# Fitting a helical minibinder to a Vibrio acetyltransferase

A protein surface that mixes aromatic side chains with exposed backbone poses a double problem. A binder must cover the nonpolar groups closely, yet any backbone polar group that it shields from water needs a new hydrogen-bonding partner. The site considered here, on a GNAT family N-acetyltransferase from Vibrio, was of this kind.

Target sequence: MIETERLILSPVTPEDSDIYTKLLTCAETTRYLPGGKPFSLEYIQNYVPSKVAHWSKGYGTFIVALKSKPSQKIGYAGVELVPDSSFSDIRYALLPQYQGKGYAFEASKAVLNFTLESGFVSEVYGVAVIENLASEKLLRKLGMQESAERLYDSDDLVTLSTQTRI

Starting minibinder, 79 residues: SDLIEELLEELVKEFKEALKENSSSPEIMAFLTLQYQELMKKFKDEDEKKEFRALFQELLKDLQELLEAQGDYERNKPE

The predicted pose of the binder on its target:
Amino acid sequence: MIETERLILSPVTPEDSDIYTKLLTCAETTRYLPGGKPFSLEYIQNYVPSKVAHWSKGYGTFIVALKSKPSQKIGYAGVELVPDSSFSDIRYALLPQYQGKGYAFEASKAVLNFTLESGFVSEVYGVAVIENLASEKLLRKLGMQESAERLYDSDDLVTLSTQTRI
Amino acid sequence: SDLIEELLEELVKEFKEALKENSSSPEIMAFLTLQYQELMKKFKDEDEKKEFRALFQELLKDLQELLEAQGDYERNKPE
């Protein structure tokens, strides 16, 4: 696990489907995710195992919990390989009641540092829906800069990365 | 350096222990990468950090190949 000032980050396990169900069936948390709608329970059943399996690459998704109450899962943060590409991007989501407290930045910074220090990934991307100004601001606060790369087939995205322009 | 070799041997020992406990490939890889990050803190010199990182990446690649081969062997093993 990784410890931050206020958080504990643990690699996702099959037992973490509960927090994923809360996050991915909620309209507020899924608004800016692919599809823009809550996920079905059937989809989520296959989603969590894929996040667990990604750790065979030596990096992946962490479950975020409060250090003051380690049983309280509040969301996830991680870096994953985009299928059929050489690009990895950072992904995060928190339950609504834990948003706006700097937790997403705190978790994402720890995840970013972990992933880059491992050496498996030399450049981490961040992709946000243009309307999601909070996410773009977080990515810039992590030190990411605009990138011309296209990780997803959608027109309403901003892409940033940890690598500076050549 | 002697410290780098000692720490890599520690990681191999932990890998072997995790195999004996029937831990899954994702579980083992997550644990080793986290342990490696803690061990990295023992270095102050950037050249030593670079050397340890390069050797860890090579070790992990070898261990990933072992995990793939073991999975195939166990699935094909007669009962």

All structures and changes in binding described here were predicted by calculation, and none was measured.

In the starting model, helix 2 of the binder ran from target V52 and W55, past P11 and F62, to F114 and E117. Helix 3 lay against the target loop containing G119 and F120 and reached target S56. Each variant was made from the running best, initially the starting design, and compared with it.

## Helix 3 and the loop around target F120

The change L60W left predicted binding about the same. Binder L60 had rested against target F120, and the larger tryptophan reached target K57 and G58 as well. Elsewhere, binder S25 lost its hydrogen bond to target S56, while binder P26 and L34 lost contact with target W55 and I2, respectively. These losses may have offset the added packing, and the change was not kept.

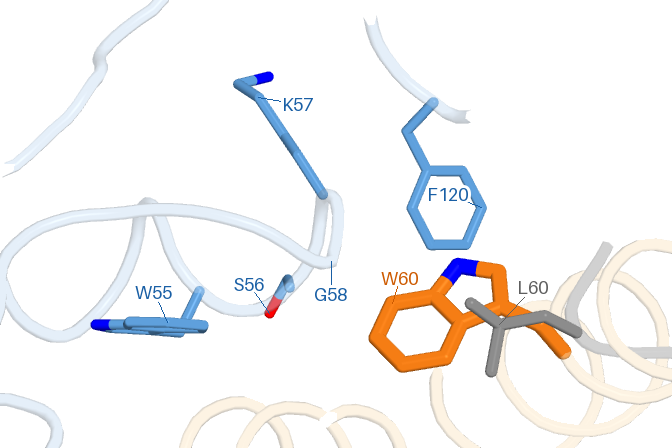
L60W near target K57, G58 and F120, with the old side chain in gray, the new one in orange and target residues in blue. Here and below, any dashes link polar atoms that lie close in one sampled model; only those that persist from model to model count as bonds in the text.

The variant Q57R ranked level with the running best. The binder's glutamine had hydrogen-bonded to the backbone of target S118 and G119. Arginine kept the bond to G119, gave up the one to S118 and leaned on F120, apparently an even exchange.

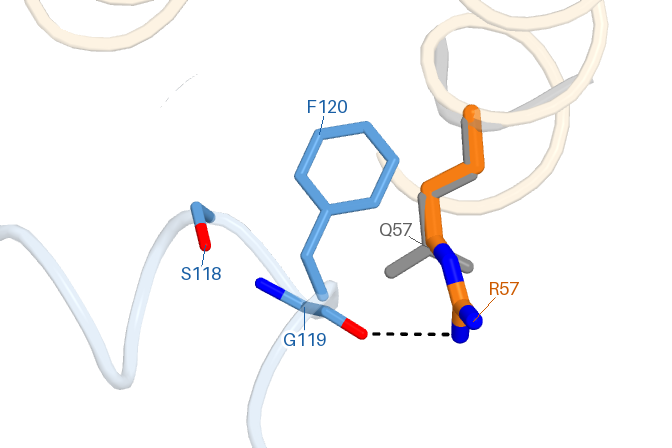
Q57R beside target S118, G119 and F120.

With R53Y, predicted binding was again essentially unchanged. Binder R53 had formed a salt bridge with target E117 and a hydrogen bond to its backbone, whereas tyrosine lay against target G119 and F120. Contacts also shifted along helix 2, so new packing may have compensated for the lost polar interactions. Arginine was retained.

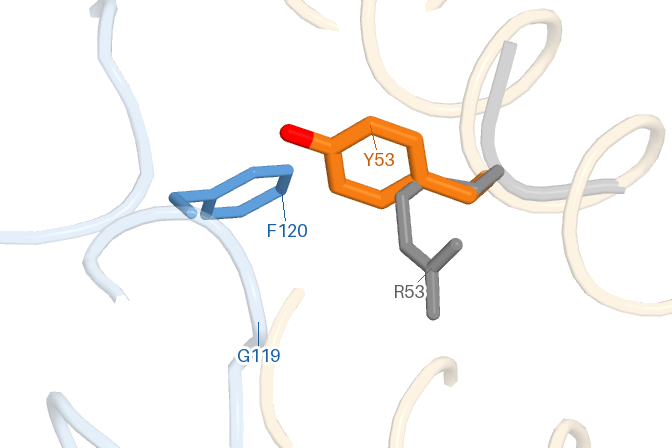
R53Y near target G119 and F120, with the old binder superimposed on the new pose.

At the same position, R53A reduced predicted binding. The calculation found no reliable placement for this binder, so its contacts could not be read. A methyl group can presumably supply neither the polar bonds of arginine nor the substitute packing of tyrosine.

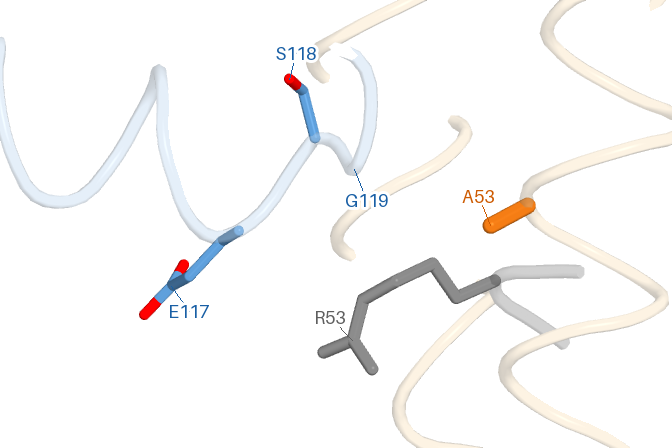
R53A with target E117, S118 and G119.

## The start of helix 2

The calculation disfavored P26V. Binder P26 had nestled against target V52, A53 and W55, and with valine the arrangement of the complex became uncertain. Since valine is also small and nonpolar, the result suggested a need for the shape of the proline ring or for its restraint on the backbone.

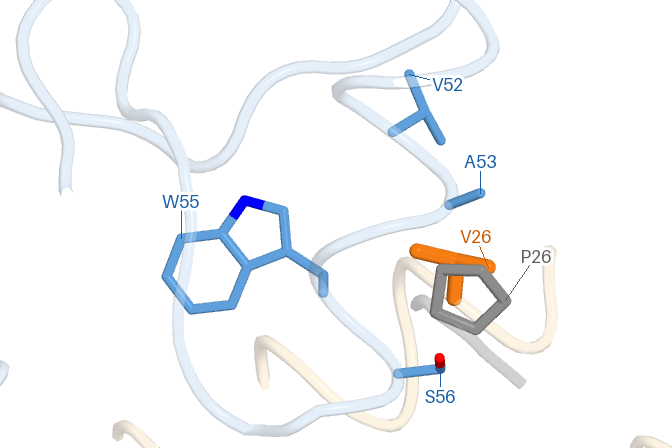
P26V near target V52, A53, W55 and S56.

The variant P26N was also less likely to bind, by the model, and again no dependable structure emerged. Asparagine often suits the beginning of a helix, but its polar amide was probably a poor replacement for a rigid ring on a nonpolar patch.

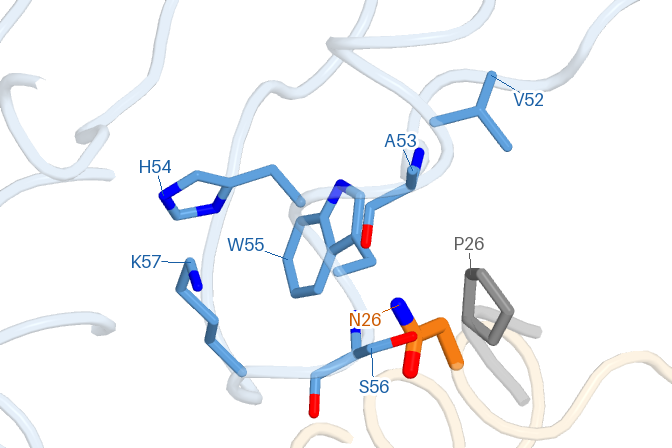
P26N near target V52, A53 and W55, with the variant overlaid on the earlier design's pose.

## Hydrogen bonds to the backbone of target S56 and E117

The change Q64R made no appreciable difference to predicted binding. Binder Q64 had hydrogen-bonded to the backbone of target S56, whereas arginine only grazed S56 and K57. Binder L34 also lost contact with target F62. In this design, at least, the hydrogen bond appeared dispensable.

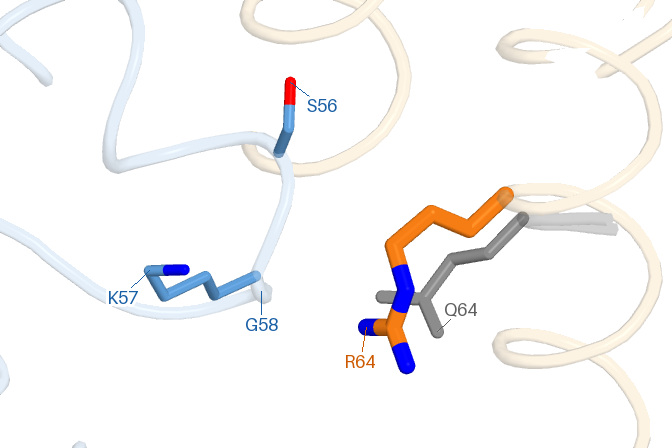
Q64R beside target S56, K57 and G58.

On helix 2, Y36V was neither favored nor disfavored by the calculation. The binder's tyrosine had hydrogen-bonded to the backbone of target E117, and valine made no persistent contact. Such a bond may be worth little if water can readily take its place. The starting design remained the running best.

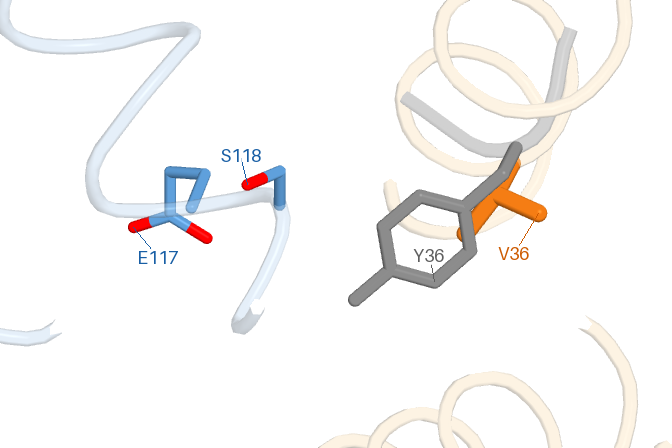
Y36V with target E117 and S118.

## The binding face of helix 3

The variant L60F was predicted to bind far more tightly and became the running best. Where leucine had touched only target F120, phenylalanine extended across K57 and G58 too, although binder S25 lost its hydrogen bond to target S56. A flat ring can lie close to a glycine, which has no side chain to obstruct it. Tryptophan had reached the same residues without benefit, however, so reach alone did not explain the gain. The smaller ring may have fitted with less disturbance, since it preserved the packing of binder P26 and L34. All later variants carried F60.

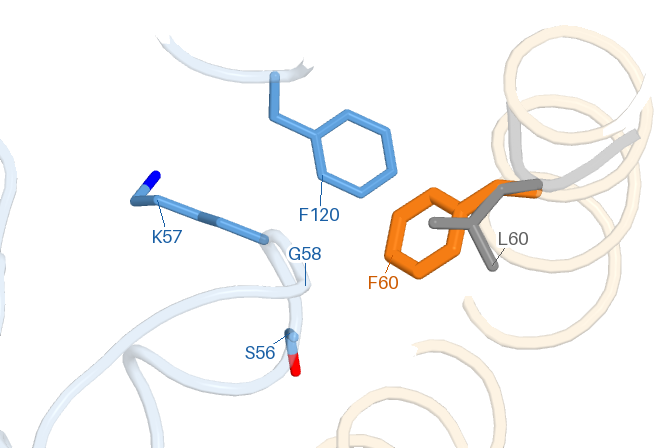
L60F near target S56, K57, G58 and F120.

One helical turn away, F56V ranked lower than the new running best. Binder F56 had lain against target F120, and valine held no stable contact. Binder F60 also slipped off target K57 and G58, and binder L34 off target I2, losses that new polar contacts with target E117 and S118 evidently did not repay. The ring of F56 may therefore have both covered the target loop and helped to position F60.

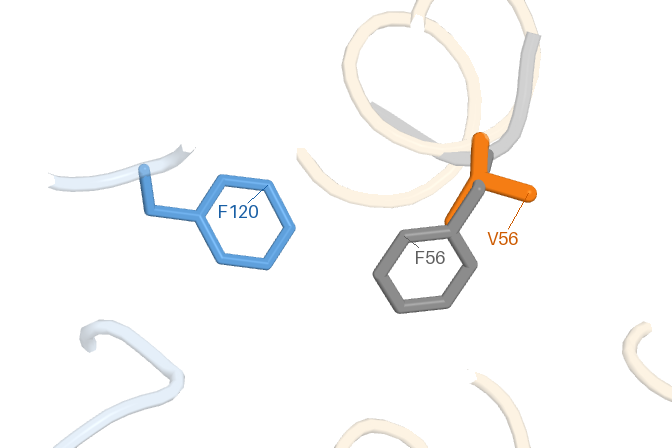
F56V beside target F120.

Predicted binding was greatly reduced by Q64G. Glycine lost the hydrogen bond to the backbone of target S56 and made no lasting contact. Because arginine had given up that bond without penalty, albeit before F60 was present, the bond was unlikely to be the whole explanation. The flexibility of glycine may have destabilized helix 3.

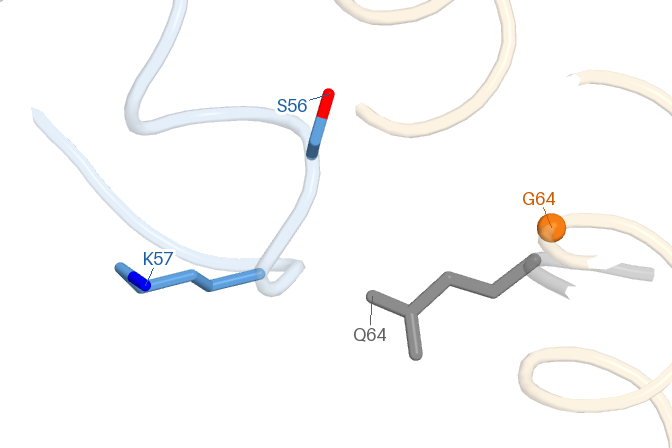
Q64G with target S56 and K57.

The change R53D was strongly disfavored by the calculation. In the running best, binder R53 had hydrogen-bonded to the backbone of target E117, but the variant could not be placed with confidence. Aspartate is short and would bring a negative charge toward that glutamate, which plausibly added repulsion to the loss of the bond.

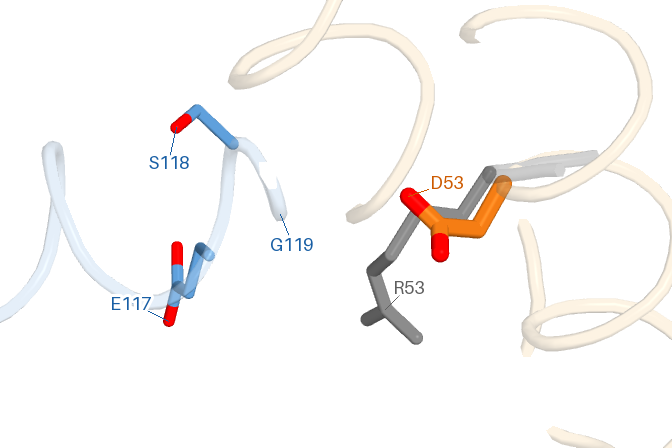
R53D near target E117, S118 and G119, with the variant overlaid on the earlier design's pose.

## Helix 2 from target F114 to S56

With Q37Y, predicted binding was greatly improved. Binder Q37 had touched target F114 and hydrogen-bonded to its backbone. Tyrosine surrendered that bond but lay along target N113, F114 and E117. In addition, binder M40 met target E117, and binder R53 regained its salt bridge to E117 and packed against target S118. The broad ring probably covered this target helix better and helped its neighbors to settle. This variant, carrying Y37 and F60, became the running best.

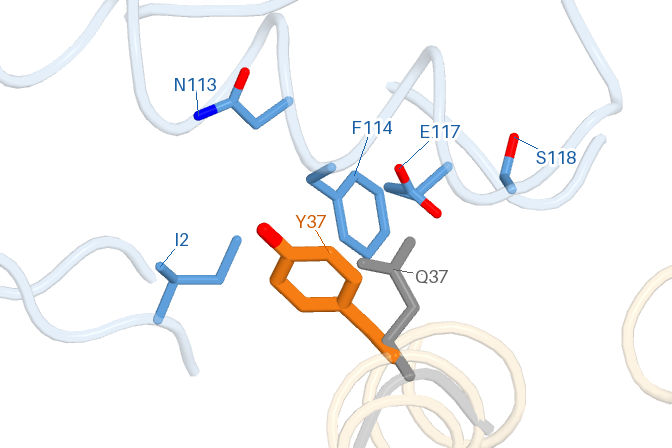
Q37Y near target N113, F114, E117 and S118.

The variant A30V was predicted to bind far more weakly. Valine touched target P11 and W55, just as alanine had, but binder P26 came away from target W55, and binder T33 lost both its hydrogen bond and its packing with target G58. The extra methyl groups seemed to act as a wedge where the two proteins needed to approach closely.

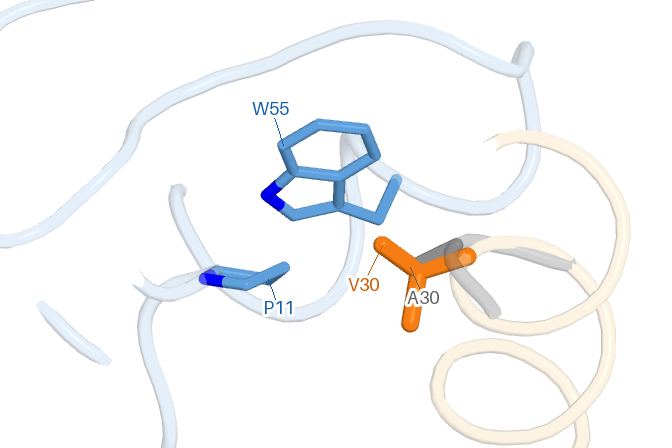
A30V beside target P11 and W55.

The change L34V left the ranking about where it was and was not kept. Valine retained leucine's contacts with target M1, P11, F62 and F114, but not I2. Binder M29 and T33 parted from target S56 and G58, respectively, while binder E27 met target V52. Keeping most of the hydrophobic cluster apparently sufficed. The result also suggested that losing the T33 contacts could not alone account for the effect of A30V.

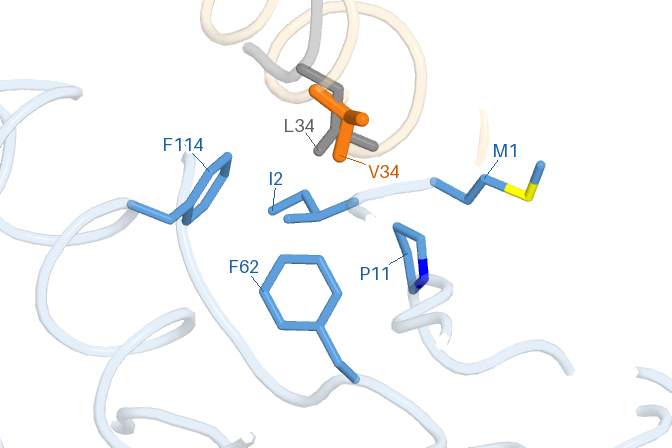
L34V among target M1, I2, P11, F62 and F114.

Predicted binding was practically unchanged by S25A. Binder S25 by now only brushed target S56, and alanine did the same, so the hydroxyl seemed to contribute little. Serine stayed in the running best.

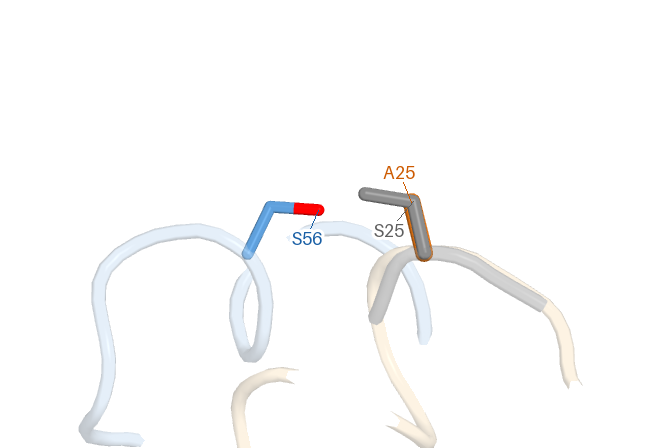
S25A beside target S56.

## The patches around target E117 and W55

The variant R53F ranked far lower. Arginine had provided a salt bridge and a backbone hydrogen bond to target E117 while resting on S118 and G119, whereas phenylalanine touched only G119. Binder Y36 also lost its bond to target E117, and binder Q57 its hold on target G119, so the wider polar network seemed to have loosened. Tyrosine had been tolerated here, but in the starting design, and the difference could reflect either its hydroxyl or the changed surroundings.

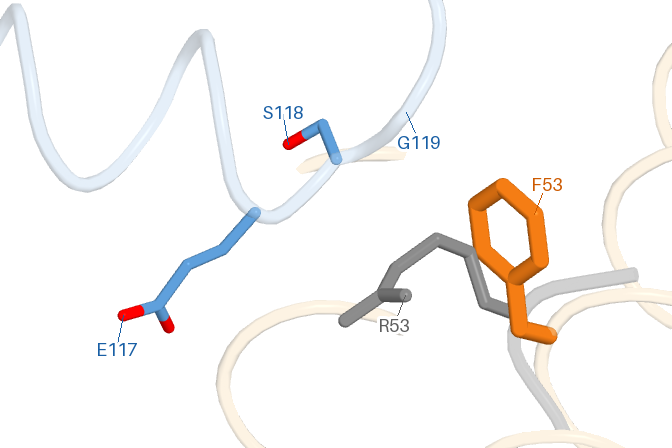
R53F with target E117, S118 and G119.

By the model, P26R made the binder much less likely to bind. Arginine still touched target V52 and W55 but exchanged A53 for S56, and the distant binder M40 lost contact with target E117. As with valine and asparagine, the likely cost was the loss of proline's compact, rigid shape, which may have set the lie of the whole helix.

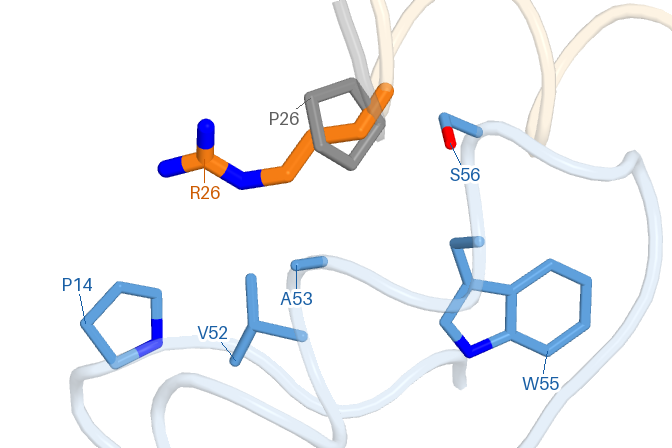
P26R near target V52, A53, W55 and S56.

## The whole interface

The best design overall carried Q37Y and L60F. It ranked far above the starting design, and its interface was predicted with confidence.

Final sequence: SDLIEELLEELVKEFKEALKENSSSPEIMAFLTLQYYELMKKFKDEDEKKEFRALFQELFKDLQELLEAQGDYERNKPE

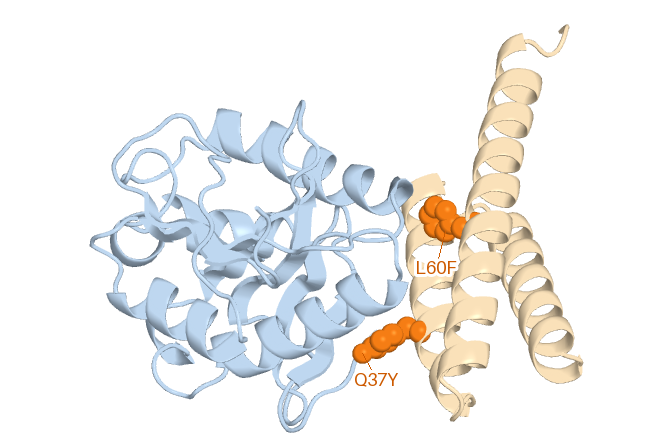
The final complex, with the target in pale blue, the binder in pale orange and the side chains that differ from the start as orange spheres.

The predictions favored a binder with aromatic rings of suitable size: tyrosine at position 37 along target N113, F114 and E117, phenylalanine at 60 across target K57, G58 and F120, and phenylalanine at 56 against target F120. Around target W55 they favored compact residues, proline at binder position 26 and alanine at 30. Binder position 34 accepted either leucine or valine in its hydrophobic cluster. Arginine at 53 suited the charge and backbone of target E117, whereas the hydrogen bonds of binder Y36 and Q64 appeared individually expendable in the starting design.

The calculation disfavored replacing binder P26, enlarging A30, shrinking F56, placing glycine at 64, or putting alanine, aspartate or phenylalanine at 53. Bulk alone brought no predicted benefit, as tryptophan at 60 showed. The model favored added nonpolar contact that left the neighboring packing in place.